# A nanobody against a Mucor plumbeus zinc-binding domain protein

The target was the reverse transcriptase zinc-binding domain-containing protein of Mucor plumbeus, possibly a single domain of it.

Target sequence: MSIYNSEFYQVNCLFCLQDSETIPHFFFFCPIKSSFWTQLIDEFLWPGTTIQDIQAALTTLNFERISVKPFCPYAPTVILIIAISELWKSHWRFVVDQIPFHPNIVVSATSAALKKRFAEDHLSDFQ

Starting nanobody, numbered sequentially along the chain: DVQLQASGGGSVQAGGSLRLSCVASQNILDTYSMGWYRQVPGSQRERVALIHKDETLYAGSVEGRFTISRDNAKNSIYLQMNNLKPEDSAVYYCRASRYREYWGQGTQVTVSS

In silico complex, binder last:
Amino acid sequence: MSIYNSEFYQVNCLFCLQDSETIPHFFFFCPIKSSFWTQLIDEFLWPGTTIQDIQAALTTLNFERISVKPFCPYAPTVILIIAISELWKSHWRFVVDQIPFHPNIVVSATSAALKKRFAEDHLSDFQ
Amino acid sequence: DVQLQASGGGSVQAGGSLRLSCVASQNILDTYSMGWYRQVPGSQRERVALIHKDETLYAGSVEGRFTISRDNAKNSIYLQMNNLKPEDSAVYYCRASRYREYWGQGTQVTVSS
């Protein structure tokens, strides 16, 4: 009869019990983070955009595979950079301040930040 | 798993036309986002045309010249490419995505001056 040594080192995700924490899991594939990205896609991006598309865009800084919904005024780069910033802030507010991570609230914060930046970028167009 | 078979590539003079076809192994056109991408050696694949149900979207460089379409009965999407330019020379790939992506094999398009 063989005896297993279970000396494996695991760093658990703070939000789910099943996965070891990795950079891809932290940002994209933890269920609560996936819920955030799914809602962000539904709000701003072309249907059929996957979380893997977003991961690839952010890791390679090549956004040519990311398309926005018809009549969306925001560039893909701006959407994704602001979105990951809001995700990051909300993650650490949970860790530090015990403020819950709610995907819908993080999407709303992303939308608000996009609106603010869009207004600022276009102030010079209205002389 | 979804299998995609792209065909219809070839050589043509500038100003000419080609029609690409992509056949899916399953009836997926109503639920998957479909599209055509292209790649030249040394570059990343770039978006050419997307279709989801009846909504379409084109890269600016091909708008007005290329038309994406679908035929649900044949589980197929098409790319009609008119007024071809040497810059359109690339390997063209079809893609299907919903929760994950599937790619067809590439088909070469070569446009000579």
């Amino acid at each position: 009869m063989s005896i297993y040594n279970s000396e494996f080192y695991q760093v658990n995700c703070l939000f789910c019990l099943q996965d070891s924490e990795t950079i891809p899991h932290f940002f994209f594939f933890c269920p609560i983070k996936s819920s955030f990205w799914t809602q962000l896609i539904d709000e701003f991006l072309w249907p059929g955009t996957t979380i893997q598309d977003i991961q690839a865009a952010l890791t390679t800084l090549n956004f040519e595979r990311i398309s926005v919904k018809p009549f969306c005024p925001y560039a893909p780069t701006v959407i994704l950079i602001i979105a990951i910033s809001e995700l990051w802030k909300s993650h650490w507010r949970f860790v530090v301040d015990q403020i819950p991570f709610h995907p819908n609230i993080v999407v709303s914060a992303t939308s608000a930040a996009l609106k603010k930046r869009f207004a600022e970028d276009h102030l010079s167009d209205f002389q | 798993d979804v299998q995609l078979q792209a065909s219809g590539g070839g050589s043509v003079q500038a100003g000419g036309s080609l029609r690409l076809s992509c056949v899916a192994s399953q009836n997926i056109l109503d639920t998957y986002s479909m599209g055509w991408y292209r790649q030249v050696p040394g570059s990343q694949r770039e978006r050419v045309a997307l279709i989801h149900k009846d909504e379409t979207l084109y890269a600016g460089s091909v708008e007005g010249r290329f038309t994406i379409s679908r035929d649900n009965a044949k589980n197929s999407i098409y790319l009609q490419m008119n007024n071809l330019k040497p810059e359109d020379s690339a390997v063209y790939y079809c893609r299907a995505s919903r929760y994950r992506e599937y790619w067809g094999q590439g088909t070469q398009v070569t446009v000579s001056s």

Every structure here was predicted, and every binding outcome was computed from those models rather than measured.

## CDR3 and the target's Gly48–Thr50 loop

The first step combined Tyr99→Asp and Glu101→Thr in the binder's CDR3. Tyr99 had grazed the target's Thr50, while Glu101 had formed a salt bridge with the target's Arg65 and lain near the like-charged Asp53. Predicted binding held steady, and the starting sequence remained the working design. Both new residues only brushed Thr50. Losing an attraction and a repulsion together may have cancelled out.

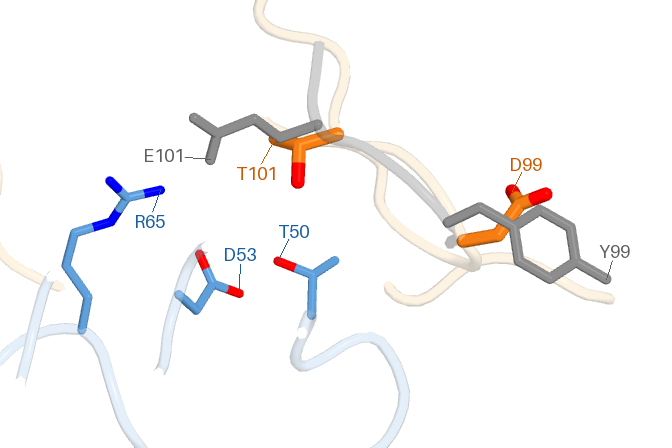
Glu101→Thr and Tyr99→Asp with the target's Thr50, Asp53 and Arg65, showing old side chains in gray, new ones in orange and target residues in blue. Dashes in these pictures mark polar contacts in a single prediction; the text counts only contacts that most of the models share.

Ser97→Asp and Tyr99→Glu came next. Ser97 had hydrogen-bonded to the backbone of the target's Gly48, and Tyr99 had its light touch on Thr50. Computed affinity fell relative to the working design. The variant could not be placed reliably; a carboxylate may have been a poor substitute for the serine hydroxyl, though the two substitutions were not separated.

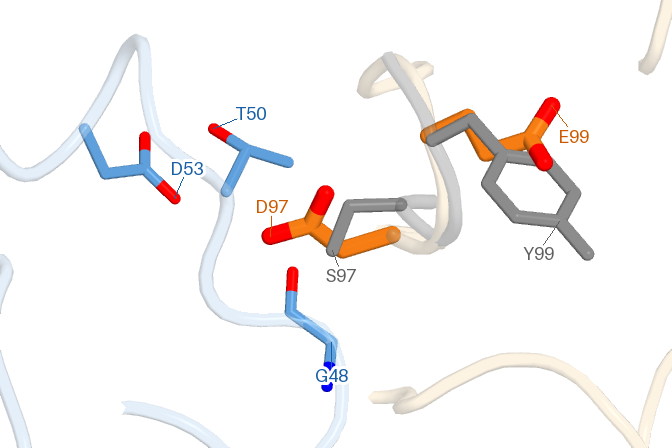
Ser97→Asp and Tyr99→Glu with the target's Gly48, Thr50 and Asp53.

## CDR1 and CDR2 around the target's Trp46

Ser33→Asn in CDR1 was paired with Arg100→Lys in CDR3. Ser33 had hydrogen-bonded to the target's Trp46 and the backbone of Pro47, whereas Arg100 had only skimmed Thr50. The variant was modelled as a weaker binder. Its position on the target was uncertain, and I would suspect the larger asparagine before the conservative change to lysine.

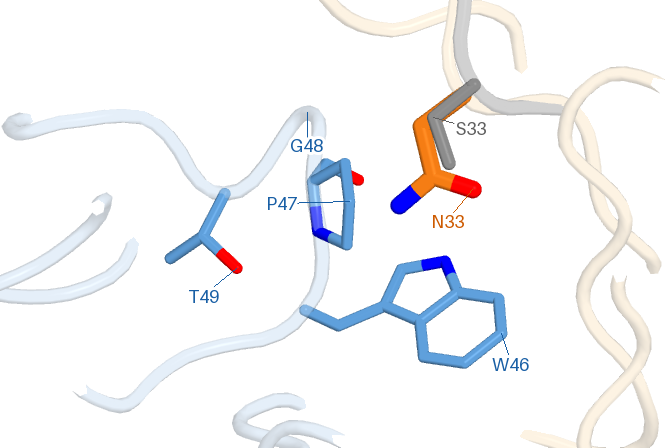
Ser33→Asn, laid onto the earlier design's pose, with the target's Trp46, Pro47, Gly48 and Thr49.

Another step brought together Thr56→Ile and Leu57→Thr in CDR2 with Arg95→Ser and Tyr99→Thr in CDR3. Leu57 had rested against the target's Trp46 and Ser67, and Arg95 had formed a salt bridge with Asp53 despite the target's nearby Arg65. Thr56 and Tyr99 had been marginal, at Trp46 and Thr50 respectively. The predicted verdict was poorer binding. No dependable pose emerged; losing the salt bridge was one plausible cause among several.

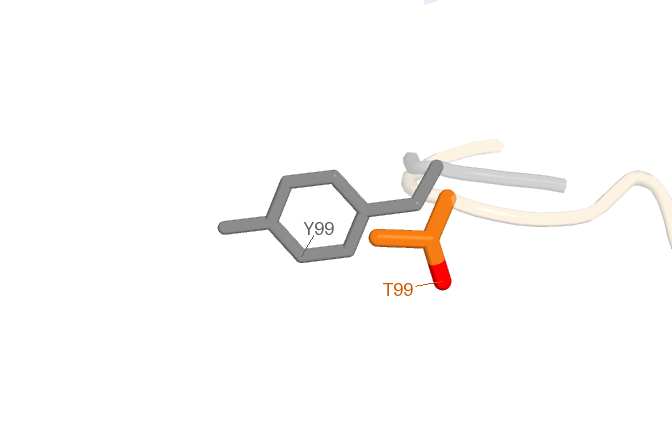
Tyr99→Thr, laid onto the earlier design's pose, with no target residue close enough to draw.

Ser33→Asp and Leu50→Gly altered the binder's hydrogen-bonding serine and a CDR2 leucine that lay against the target's Trp46. Expected affinity decreased. The model found no settled arrangement, perhaps because glycine left a gap beside the indole while aspartate brought in a poorly accommodated charge.

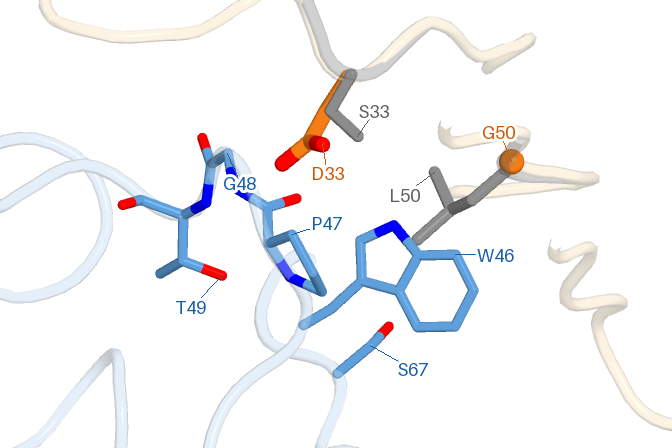
Ser33→Asp and Leu50→Gly, laid onto the earlier design's pose, with the target's Trp46, Pro47, Gly48, Thr49 and Ser67.

Thr31→Glu in CDR1 then accompanied Leu57→Asp. Thr31 had made no consistent contact, and Leu57 had leaned on the target's Trp46 and Ser67. This variant was predicted to be a much better binder and became the working design. Asp57 stayed against Trp46 and added a hydrogen bond to Ser67, while the binder's framework Arg47 exchanged its own hydrogen bond to that serine for packing. Glu31 found no steady partner. A carboxylate suits a neighbouring hydroxyl, making Asp57 the likelier contributor, but neither substitution was tested alone.

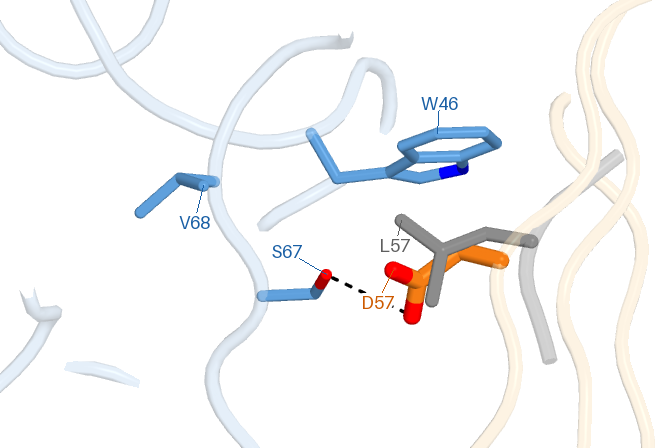
Leu57→Asp with the target's Trp46, Ser67 and Val68.

## The CDR loops along the target's Trp46–Thr50 stretch

Arg100→Asp reversed the charge of a binder residue that now had no stable contact. Computed binding improved, and the substitution was carried forward. Asp100 made no steady contact either, and the binder's Glu101 lost its salt bridge to the target's Arg65, so the contacts did not explain the gain.

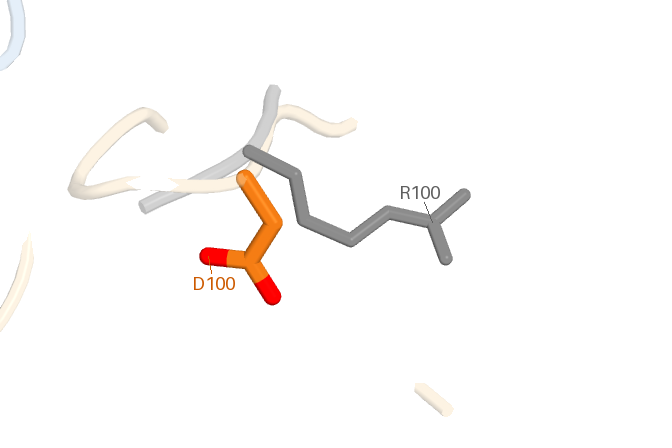
Arg100→Asp, with no target residue close enough to draw.

Ser33→Asp was then made alone, replacing the binder hydroxyl that engaged the target's Trp46 and Pro47. Predicted affinity dropped sharply from that of the working design. The pose became unreliable even with the binder's Leu50 intact. Aspartate is larger than serine and normally cannot donate a hydrogen bond to a backbone carbonyl, and either difference could have mattered.

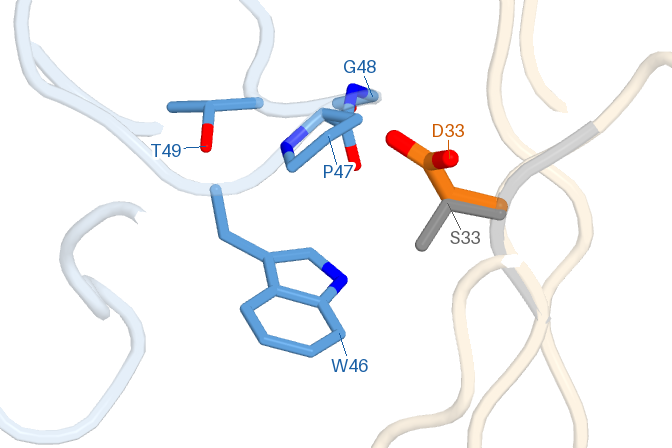
Ser33→Asp, laid onto the earlier design's pose, with the target's Trp46, Pro47, Gly48 and Thr49.

Arg98→Lys changed a CDR3 residue that loosely bordered the target's Gly48, Thr49 and Thr50. The variant behaved in the model much like the working design and was not retained. Lysine still brushed Gly48 and Thr50, suggesting that the guanidinium group had no special role.

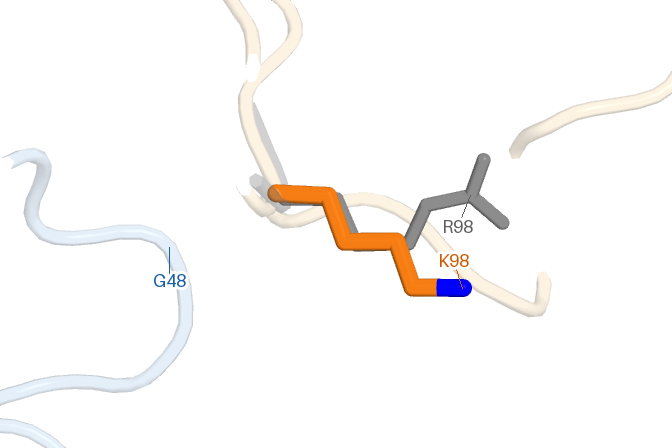
Arg98→Lys with the target's Gly48.

His52→Tyr and Thr56→Asn in CDR2 were combined with Tyr99→Arg and Glu101→Ser in CDR3. His52 had sat against the target's Trp46 and Pro47, Thr56 had grazed Trp46, Tyr99 had grazed Thr50, and Glu101 had remained near the like-charged Asp53. The computed verdict was better binding, and all four entered the working design. Tyr52 kept the ring contacts, Asn56 stayed marginal, and Arg99 formed a salt bridge with the target's Asp42. Ser101 just touched Thr50 and no longer set a negative charge against Asp53. Better charge matching and a broader aromatic face could both have helped, but this step could not apportion the credit.

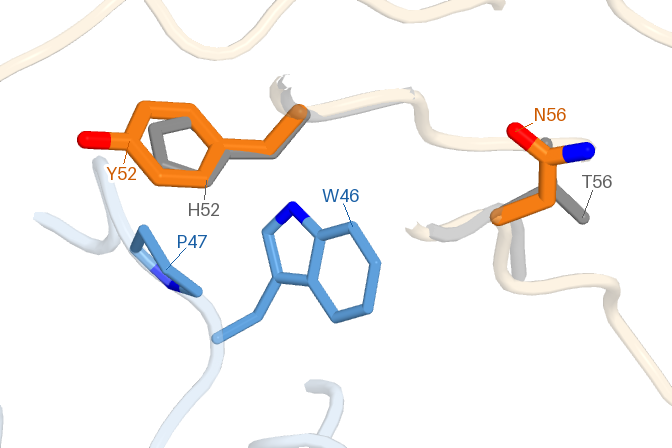
His52→Tyr and Thr56→Asn with the target's Trp46 and Pro47.

## The binder's surface facing Trp46 and Pro47

Ser33→Glu and Asp57→Ser replaced the binder's hydrogen-bonding partners for the target's Trp46 and Pro47 on one side and Ser67 on the other. Modelled affinity decreased greatly. No convincing pose remained. Given the result with aspartate at position 33, glutamate alone might have accounted for this, so the cost of losing Asp57 stayed unknown.

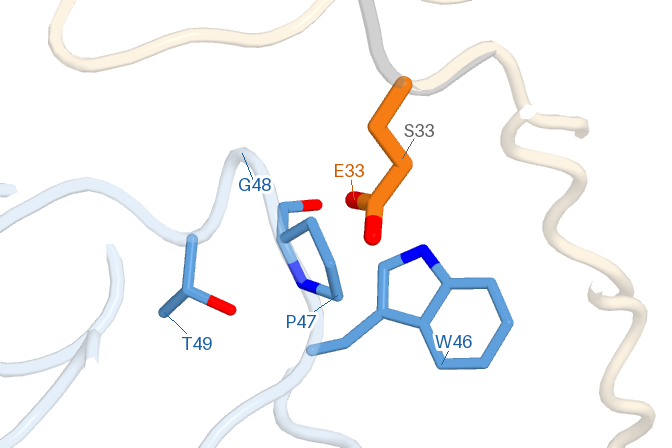
Ser33→Glu, laid onto the earlier design's pose, with the target's Trp46, Pro47, Gly48 and Thr49.

Asn56→Leu put a hydrophobic side chain where the binder only skirted the target's Trp46. The variant was predicted to bind about as well as the working design, which kept its asparagine. Leucine made the same glancing contact, so the position was probably too peripheral to exploit.

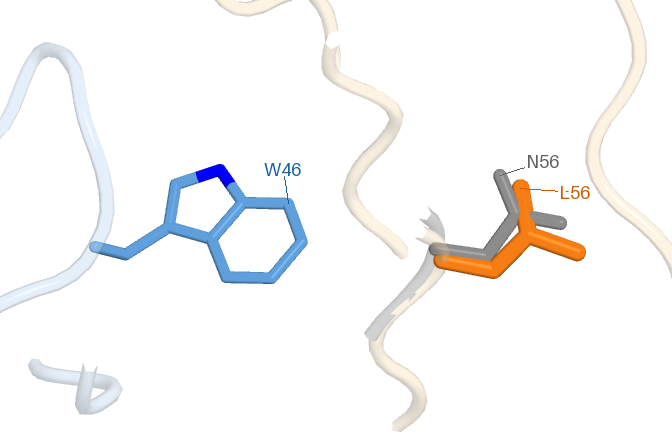
Asn56→Leu with the target's Trp46.

Ser33→Gly removed the binder side chain at the hydrogen bonds to the target's Trp46 and Pro47. Predicted binding worsened severely. The variant could not be docked with any certainty. Since glycine adds neither bulk nor charge, crowding could not explain every result here; the serine hydroxyl itself appeared to be needed.

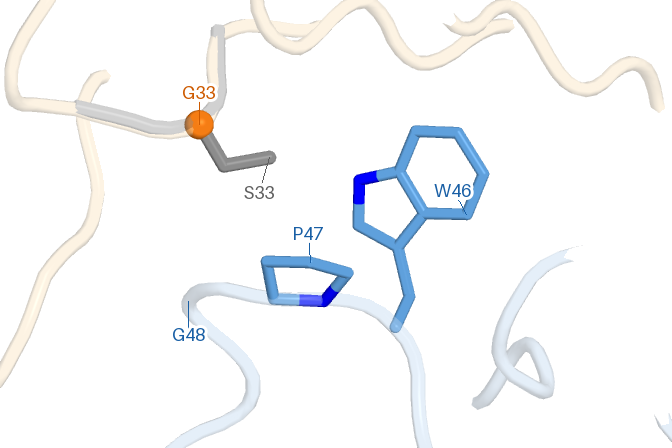
Ser33→Gly, laid onto the earlier design's pose, with the target's Trp46, Pro47 and Gly48.

Tyr52→Asn replaced the binder ring lying against the target's Trp46 and Pro47. Computed affinity fell steeply. Asparagine made only faint contact with either residue, presumably because a short amide could not supply the flat surface that tryptophan and proline rings favor.

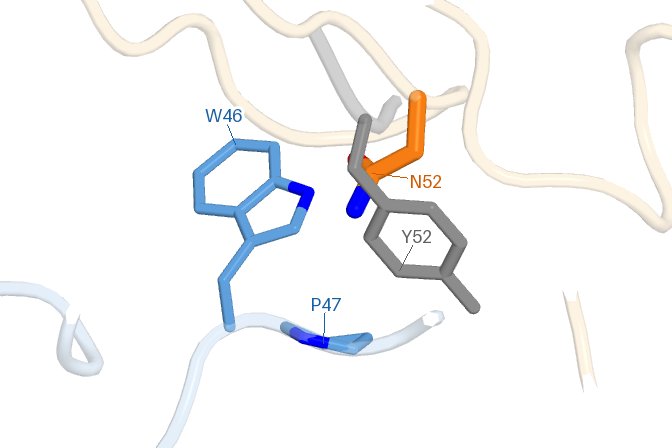
Tyr52→Asn with the target's Trp46 and Pro47.

Tyr52→Ile changed the same ring, together with Asp100→Leu at a binder position now lightly touching the target's Thr50. The variant was modelled as a far weaker binder. It had no trustworthy pose. Branched hydrophobic bulk may not have stood in for an aromatic ring, although the loss of Asp100 could also have contributed.

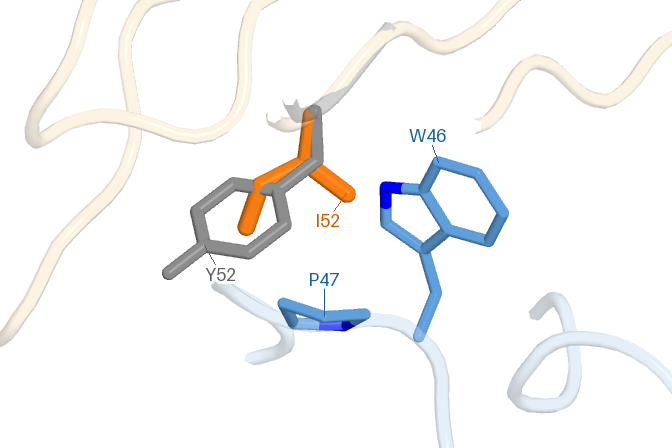
Tyr52→Ile, laid onto the earlier design's pose, with the target's Trp46 and Pro47.

Leu50→Ser and Ser101→Trp followed. The binder's Leu50 had pressed against the target's Trp46, and Ser101 had just reached Thr50. The predicted verdict was much poorer binding. The placement was again unresolved. Serine may have left the indole uncovered, or tryptophan may have crowded the CDR3 edge.

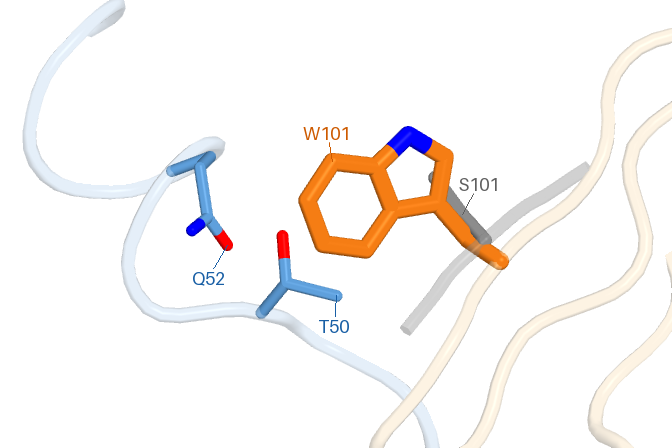
Ser101→Trp, laid onto the earlier design's pose, with the target's Thr50 and Gln52.

## CDR3 and the target's Asp42 helix

Arg99→Tyr restored the binder's original residue in place of the arginine paired with the target's Asp42. Expected affinity decreased, and arginine stayed. Tyrosine returned to grazing Thr50 and the salt bridge disappeared. This single reversal supported a real contribution from Arg99 in the model, most likely through that charge pair.

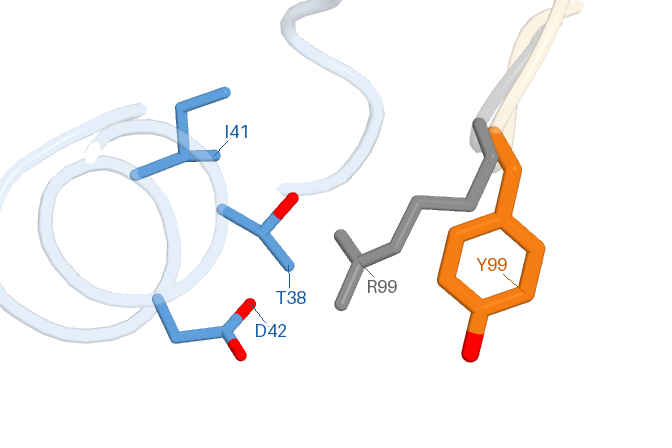
Arg99→Tyr with the target's Thr38, Ile41 and Asp42.

## The interface as a whole

The best design carried Thr31→Glu, His52→Tyr, Thr56→Asn, Leu57→Asp, Tyr99→Arg, Arg100→Asp and Glu101→Ser. It was predicted to bind far better than the starting nanobody, with moderate confidence in the modelled interface. Its framework also took part: Gln44 rested on the target's Thr60, and Arg47 made a backbone hydrogen bond with the target's Glu64 while lying against Arg65 and Ser67.

Final sequence: DVQLQASGGGSVQAGGSLRLSCVASQNILDEYSMGWYRQVPGSQRERVALIYKDENDYAGSVEGRFTISRDNAKNSIYLQMNNLKPEDSAVYYCRASRRDSYWGQGTQVTVSS

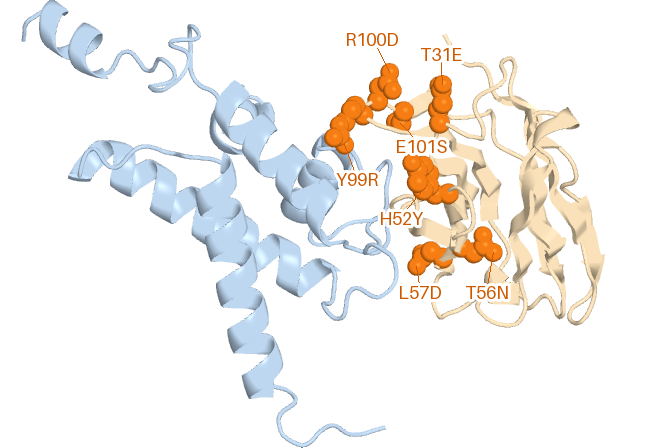
The final complex, with the target in pale blue, the binder in pale orange and side chains that differ from the start as orange spheres.

The predictions favored a binder built around the target's Trp46 and Pro47. That meant serine at binder position 33 for hydrogen bonding, an aromatic ring at 52, and probably leucine at 50, although the leucine was never changed alone. Aspartate at 57 suited the spot between the target's Trp46 and Ser67, and the binder's untested Glu55 lay against Trp46 and Pro70.

In CDR3, the models favored arginine at 99 for the target's Asp42 and, for unclear reasons, aspartate over arginine at 100. The binder's Arg95, paired with the target's Asp53, and Ser97, bonded to the Gly48 backbone, looked worth keeping on the evidence of combined substitutions. Positions 56 and 98 tolerated the single changes tried, and a small neutral residue at 101 avoided a like charge near Asp53. The predictions argued most strongly against replacing the binder's Ser33 or removing the ring at 52, and more tentatively against shrinking Leu50 or adding bulk at 101.